# Substitutions in a minibinder against TsaE

The target is tRNA threonylcarbamoyladenosine biosynthesis protein TsaE, from Planctomycetota.

Target sequence: MGMSPDQQLESPAHTAYCFSAEDLHDTARLGAALATVLPPGTTVALVGTLGAGKTNLVQAIATASGIPDGTVTSPTFVLCQPHEGTRTLYHLDAYRLKDEDEFLELGPEEYFESDGLTLIEWADRVEGCLPDQRVEIRIEVTGEQSRQFQIIPVGARYQSILGPLRQILEKAADLG

Starting binder: RRARLLRMFASNLRANLAHGRRYLEEEGVIDGSASPEAQAEAIAEFDEVYRRFLDSHARTIERQLAR

Predicted complex (target, then binder):
């Protein structure tokens, strides 16, 4: 009756921009570009294995948003930390959650409906709780220092970020 | 705005206290099962993480309420 999750993820509403990072400098370029193009209230779902670079990308976005460094290192028991810079950034980490009910106890709709930028590490652990309109970023390790990022607008609302994102990142590469 | 900020802080504080207790239980602090040195290390980690949590929330609250 209903479509499988895989079929839903491959619908025409899901396009992507792929960015190859050779090192952390390239990750910082991606983070700065994302900070520029992501509108208020965006939820970003970060998906990747341990050590893939989720926290490095959060740090890059935070730095580009004028937020002091030092809060995004290694999660222990803290689930959400707000940060204030040129915009409000909510850093959520689902790694230590036992299930989606623990995530719901945070009242995540308060973050999703805010005008802040909500960045969720390990978001696949809480996929059923995520808003239908979001940006998903999948991170794959491709080498010791290299990563592949897939920036996927889920739903129609954020499709328009891909053009500007590509222009910023490809313009900077030409100057290199 | 203000009400949302307070609801977010309150729910996050509640969750972090529960998870902080779980961390201390797992490290043998609550039942005293860990060595004194291991207990001290776990308490120091808990204190540092909790301090960062409170600082992050305090800064965000102060800035948003100042508007």
């Amino acid at each position: 009756m209903g479509m499988s999750p895989d079929q839903q993820l491959e619908s025409p509403a899901h396009t992507a921009y792929c960015f190859s990072a050779e090192d952390l400098h390239d990750t910082a370029r991606l983070g700065a570009a994302l900070a520029t193009v992501l509108p208020p209230g965006t939820t970003v779902a970060l998906v990747g294995t341990l050590g893939a670079g989720k926290t490095n990308l959060v740090q890059a976005i935070a730095t580009a948003s004028g937020i002091p460094d030092g809060t995004v290192t290694s999660p222990t028991f803290v689930l959400c930390q707000p940060h204030e810079g040129t915009r409000t950034l909510y850093h959520l980490d689902a790694y230590r959650l036992k299930d989606e009910d623990e995530f719901l106890e945070l009242g995540p709709e308060e973050y999703f409906e805010s005008d802040g930028l909500t960045l969720i590490e390990w978001a696949d652990r809480v996929e059923g709780c995520l808003p239908d309109q979001r940006v998903e970023i999948r991170i794959e390790v491709t080498g010791e220092q290299s990563r592949q990022f897939q920036i996927i607008p889920v739903g129609a609302r954020y499709q328009s970020i891909l053009g500007p994102l590509r222009q910023i990142l490809e313009k900077a590469a030409d100057l290199g | 705005r203000r009400a949302r900020l307070l609801r977010m802080f309150a729910s996050n504080l509640r969750a972090n206290l529960a998870h902080g207790r779980r961390y201390l239980e797992e490290e043998g602090v609550i039942d005293g099962s860990a060595s004194p040195e291991a207990q001290a290390e776990a308490i120091a980690e808990f204190d540092e993480v909790y301090r960062r949590f409170l600082d992050s929330h305090a800064r965000t609250i102060e800035r948003q309420l100042a508007r």

Every structure and binding outcome described here is computed, and none is measured.

## Trial 1: R67K

The binder's last residue, Arg67, forms a salt bridge with the target's Glu84, and R67K swaps it for lysine. Predicted affinity is essentially unchanged, so the starting binder remains the parent sequence, the best design so far. Lys67 makes no lasting target contact, which suggests that the bridge is dispensable.

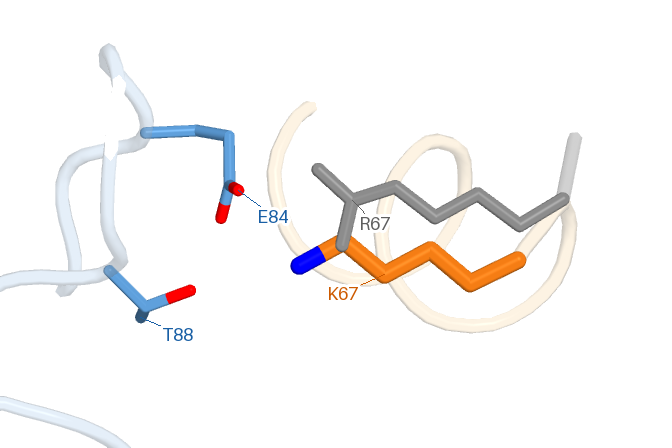
R67K near the target's Glu84 and Thr88, with the old side chain in gray, the new one in orange and target residues in blue. Dashes in these pictures mark polar contacts in a single prediction; some don't hold up in repeat predictions, and the text doesn't count them.

## Trial 2: F53Y

F53Y adds a hydroxyl to Phe53, a helix 2 residue resting against the target's Val78. Predicted affinity increases sharply, and the variant becomes the parent sequence.

Tyr53 keeps that contact and also reaches the target's Gln81 and Pro82. Elsewhere, the binder's Asn12 gains a hydrogen bond to the target's Tyr111, amid other shifts along helix 1. The longer side chain may seat both helices better.

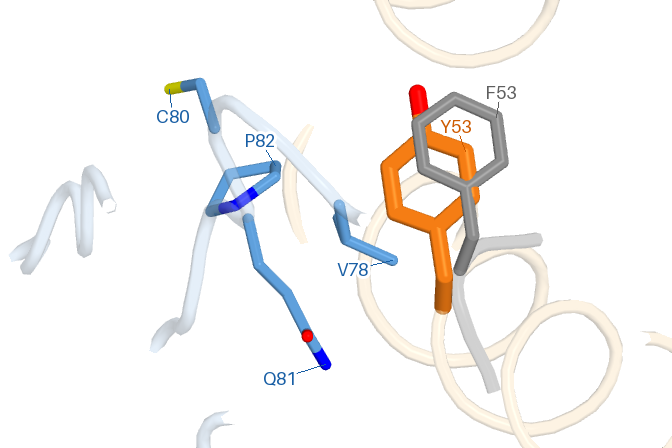
F53Y with the target's Val78, Gln81 and Pro82.

## Trial 3: R67E

R67E reverses the charge of the terminal arginine that pairs with the target's Glu84. The variant scores far below the parent sequence and is dropped.

Glu67 finds no steady partner. Since lysine also loses the bridge, at no apparent cost, the likelier problem is repulsion from an acidic part of the target.

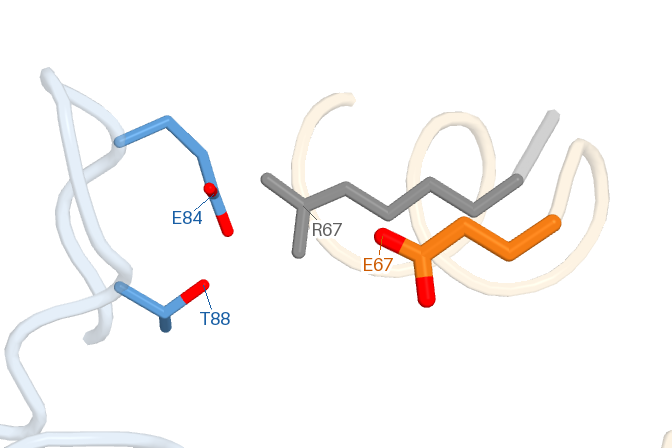
R67E near the target's Glu84 and Thr88.

## Trial 4: N12G and Y50Q

N12G removes a helix 1 side chain that hydrogen bonds to the target's Tyr111 and Cys80 backbone. Y50Q replaces a helix 2 tyrosine that lies against the target's Phe77 and Val78 and bonds to the Phe77 backbone. Predicted binding is weaker, and neither substitution is kept.

Gly12 and Gln50 only graze the target. Lost hydrogen bonds and packing probably explain the decline, though the blame cannot be divided.

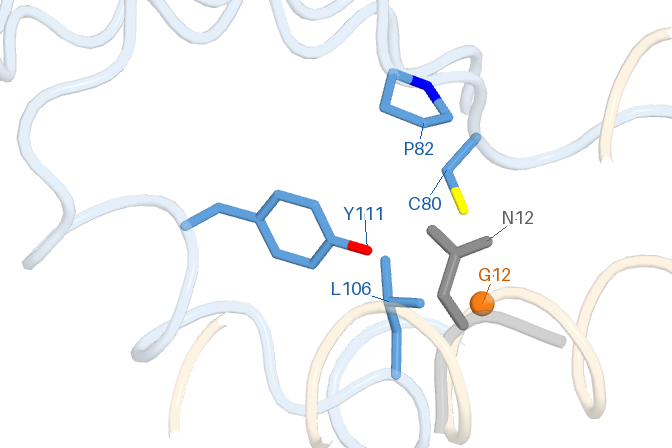
N12G with the target's Cys80, Leu106 and Tyr111.

## Trial 5: E27Q and T60Y

E27Q neutralizes a helix 1 residue with no stable target contact, while T60Y enlarges a helix 2 residue touching the target's Pro82. Together they are expected to hurt considerably, so the parent sequence stands.

Gln27 stays unengaged. Tyr60 spreads across the target's Pro82, Glu84, Thr88 and Tyr90, hydrogen bonding to the last, but the binder's Phe9, Ala15 and His19 lose contacts. The bulky ring may shift helix 1, although its effect is not isolated.

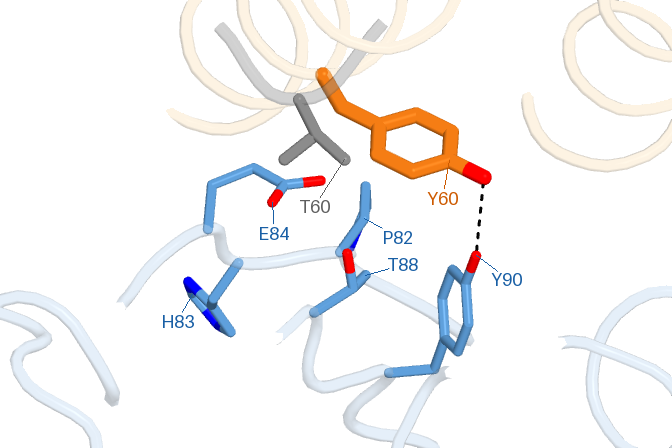
T60Y with the target's Pro82, Glu84, Thr88 and Tyr90.

## Trial 6: R22K and Y23T

R22K and Y23T alter neighbors in helix 1. Arg22 meets the target's Glu102, Lys98 and Arg96 backbone, and Tyr23 leans on its Phe77. The pair scores level with the parent sequence and is not adopted.

Lys22 preserves the salt bridge to Glu102 and the backbone hydrogen bond, while Thr23 touches Phe77 and Arg96. Gains and losses elsewhere may cancel out.

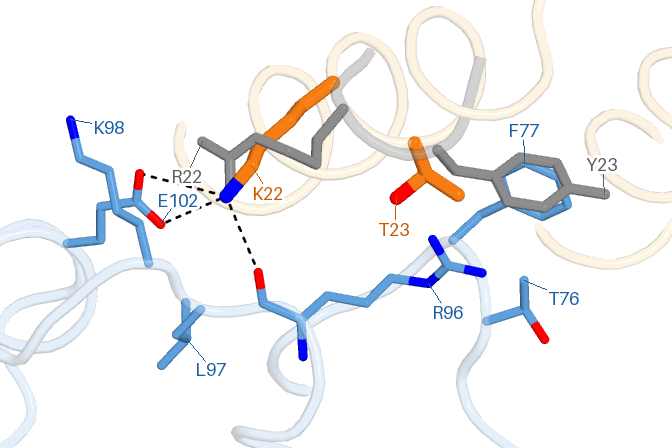
R22K and Y23T with the target's Phe77, Arg96, Lys98 and Glu102.

## Trial 7: N12I and H57S

N12I puts a hydrophobic side chain where Asn12 hydrogen bonds to the target's Cys80 and Tyr111. H57S shrinks a helix 2 residue lying against the target's Pro82. Predicted binding holds about steady, and the parent sequence is retained.

Ile12 nestles against Cys80 and Tyr111, whereas Ser57 hardly reaches Pro82. Nonpolar packing may compensate for the missing hydrogen bonds.

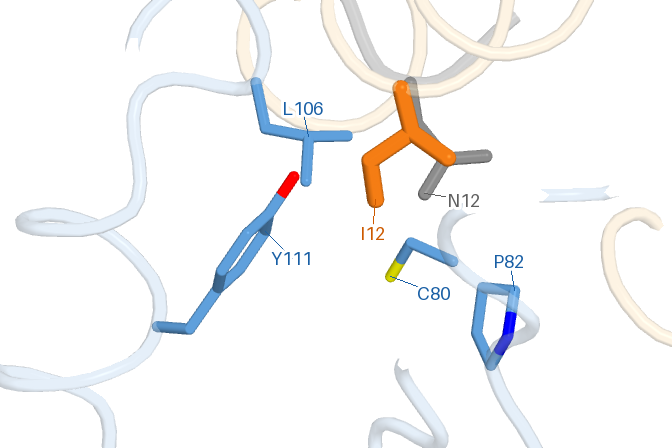
N12I with the target's Cys80, Leu106 and Tyr111.

## Trial 8: R4T and N12Y

R4T replaces the helix 1 arginine that forms salt bridges with the target's Glu110 and Glu113. N12Y puts a large ring where Asn12 meets the target's Cys80 and Tyr111. Predicted affinity decreases steeply, and both are discarded.

The binder cannot be placed reliably on the target, so its new contacts are unknown. Crowding at position 12 and lost charge pairing are both plausible causes.

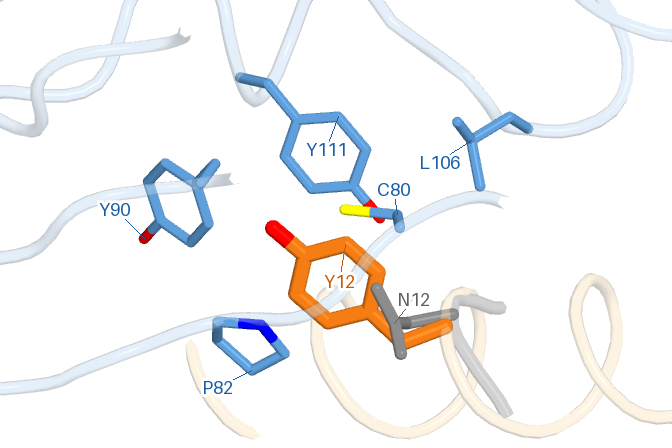
N12Y with the target's Cys80, Tyr90 and Tyr111.

## Trial 9: S56D

Ser56, in helix 2, hydrogen bonds to the target's His83 and Pro82 backbone. With S56D, predicted binding is much weaker, so serine stays.

Asp56 only brushes the target, and the binder's Tyr50 and Tyr53 lose contacts too. Unlike serine, a charged aspartate side chain cannot donate a hydrogen bond, which probably makes it a poor match here.

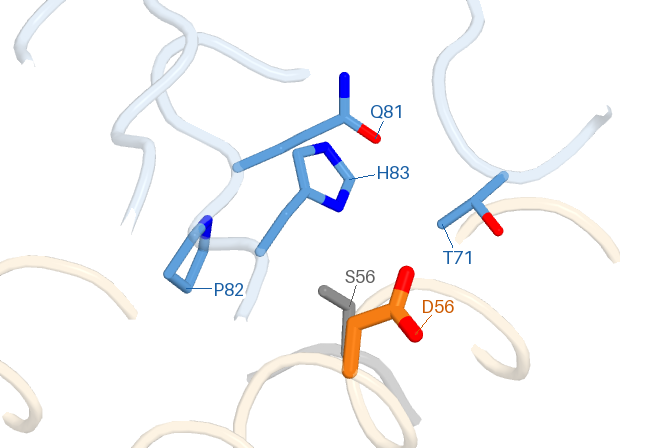
S56D with the target's Thr71, Pro82 and His83.

## Trial 10: M8L and E45M

M8L changes a helix 1 methionine lodged against the target's Tyr90, Glu110 and Tyr111. E45M changes a helix 2 glutamate touching the target's Phe77. This variant scores far below the parent sequence and is set aside.

Met45 still touches Phe77, but Leu8 misses Tyr111, and the binder's Asn12 loses its bond to the target backbone. Branched leucine may lack methionine's reach, though E45M could also contribute.

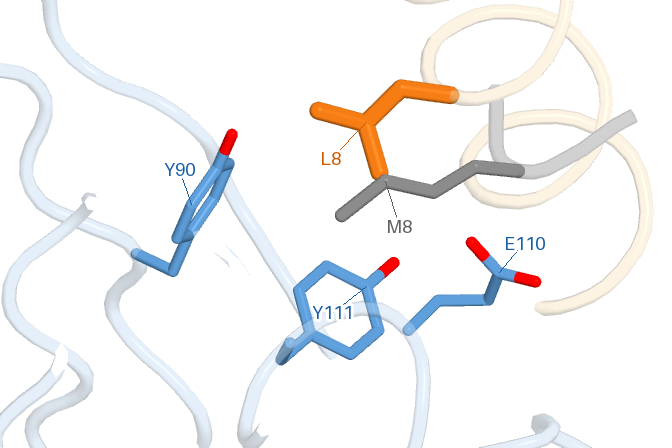
M8L with the target's Tyr90, Glu110 and Tyr111.

## Trial 11: Y53M

The binder's Tyr53 spans the target's Val78, Gln81 and Pro82, and Y53M trades its ring for a flexible chain. Predicted affinity decreases greatly, and tyrosine is kept.

Met53 holds only Val78, as phenylalanine does. Both fare much worse than tyrosine, suggesting that reaching Gln81 and Pro82 matters more than hydrophobicity alone.

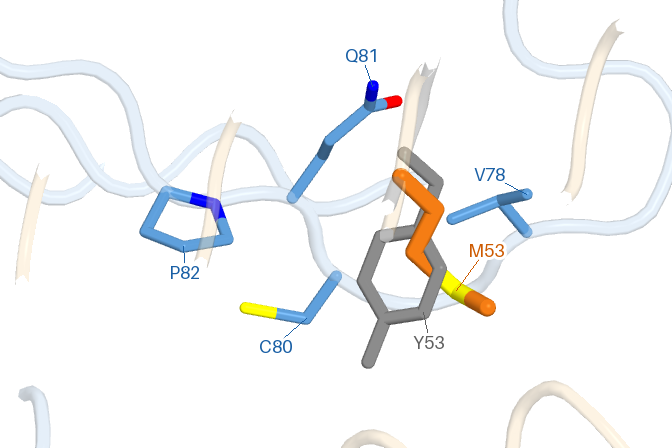
Y53M with the target's Val78, Gln81 and Pro82.

## Trial 12: S11R and A18R

S11R and A18R add two arginines to helix 1, where Ser11 bonds to the backbone of the target's Leu106 and Ala18 has no regular partner. The pair is expected to help, and both enter the parent sequence.

Arg11 lies along Leu106, and Arg18 forms a salt bridge with the target's Glu105. Positive charge probably suits this glutamate-rich stretch, though either substitution could supply the gain.

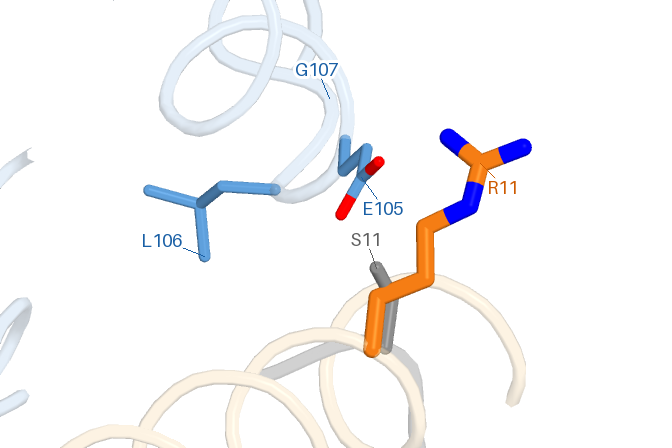
S11R with the target's Glu105, Leu106 and Gly107.

## Trial 13: V49F

V49F enlarges a helix 2 valine that sits against the target's Pro75 and Phe77. Predicted binding is far weaker, so the substitution is rejected.

Phe49 contacts the target's Phe77 and Val78 but leaves Pro75, and the binder's Tyr53 loses its hold on the target's Pro82. The extra bulk likely disturbs that tyrosine, one helical turn away.

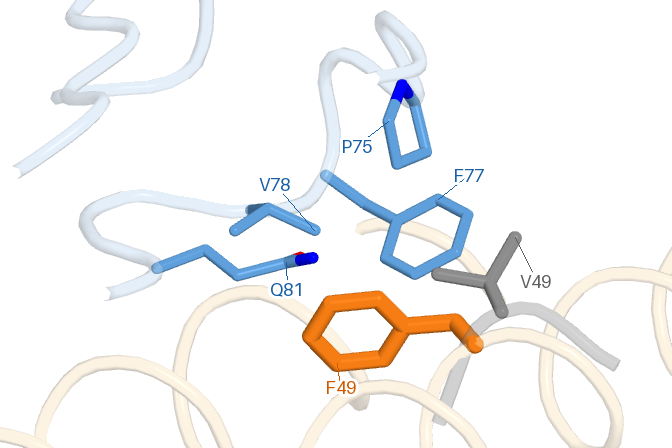
V49F with the target's Pro75, Phe77 and Val78.

## Trial 14: R18A and Q64E

R18A removes the arginine paired with the target's Glu105, and Q64E puts a charge on the helix 2 glutamine bonded to its Thr88. The combination is expected to hurt badly and is not carried forward.

Ala18 makes no steady contact, while Glu64 sits close to the target's Glu84. Repulsion is a plausible cause, echoing R67E, but the two substitutions are not tested separately.

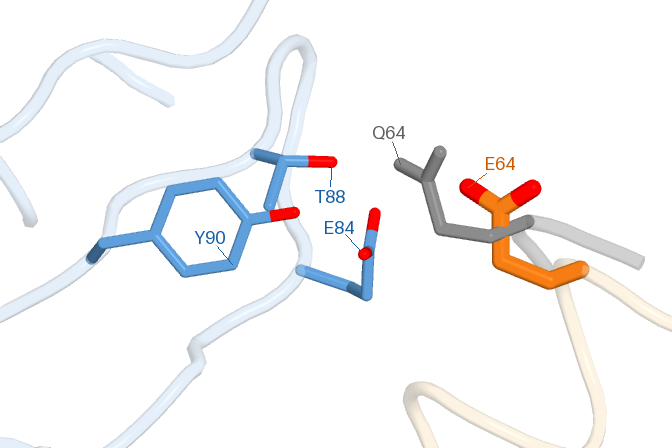
Q64E with the target's Glu84, Thr88 and Tyr90.

## Trial 15: R18N and Y23W

R18N replaces the arginine bridging to the target's Glu105, and Y23W widens the ring resting on its Phe77. Predicted affinity increases, making this the new parent sequence.

Asn18 has no stable partner, but Trp23 covers the target's Phe77 and Arg96. The binder's Arg11 and His19 also gain hydrogen bonds to the target backbone. Broader packing and these bonds may outweigh the lost bridge, though the credit belongs to the pair.

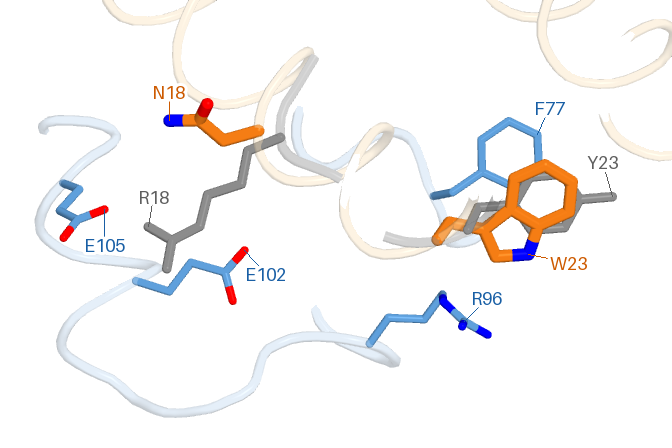
Y23W and R18N with the target's Phe77, Arg96, Glu102 and Glu105.

## Trial 16: H19W and T60N

H19W replaces a helix 1 histidine that touches the target's Phe77, Val78, Leu79, Arg96 and Leu97 and hydrogen bonds to its Glu102 and Thr76 backbone. T60N alters the threonine against the target's Pro82 and Glu84. The variant scores far below the parent sequence, which stays in place.

Asn60 keeps its contacts and adds a hydrogen bond to Glu84, whereas Trp19 loses both of histidine's bonds and some packing. An oversized ring at position 19 seems the likelier cause.

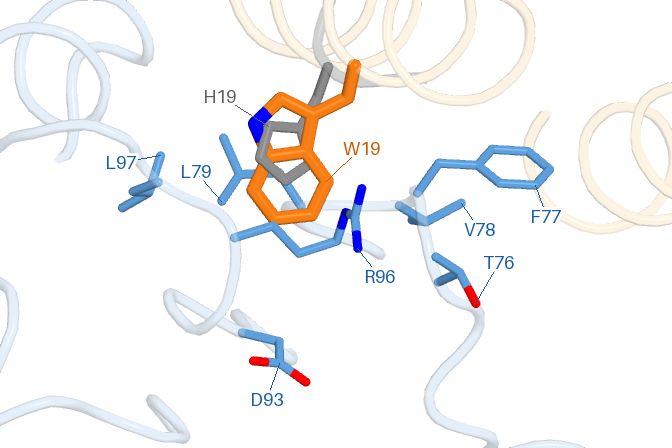
H19W with the target's Thr76, Phe77, Val78, Leu79 and Leu97.

## The final design

The best design overall comes from trial 15. It differs from the start by S11R, A18N, Y23W and F53Y, and its predicted binding is far stronger, with a confidently modelled interface.

Final sequence: RRARLLRMFARNLRANLNHGRRWLEEEGVIDGSASPEAQAEAIAEFDEVYRRYLDSHARTIERQLAR

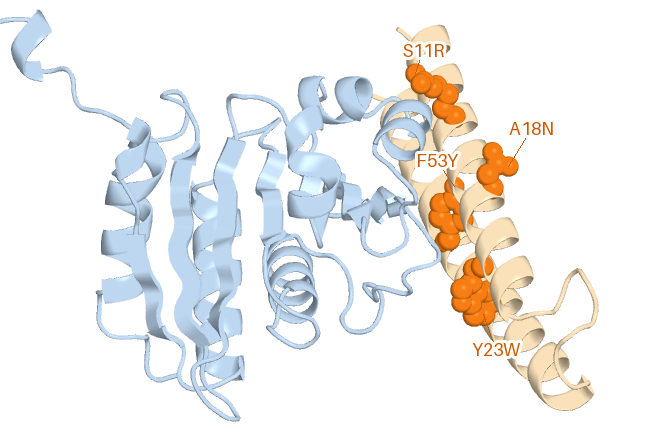
The final complex, with the target in pale blue, the binder in pale orange and side chains that differ from the start as orange spheres.

## What TsaE wants from a binder

The predictions favor two helices fitted closely around the target's Pro75 to Glu84. On binder helix 2, single substitutions support a long, hydroxyl-bearing ring at Tyr53, a compact hydrophobe at Val49 and a small hydrogen bond donor at Ser56.

Paired substitutions give less certain support to the binder's flexible Met8, hydrogen-bonding His19 and aromatic Trp23 and Tyr50. They also favor a medium-sized residue at position 12, and Arg11, which in the final design pairs with the target's Glu109.

The predictions argue against acidic residues at binder positions 56 and 67, and probably 64. They also disfavor a large ring at 49, and probably extra bulk at 12, 19 and 60, where a larger side chain may disturb the surrounding fit.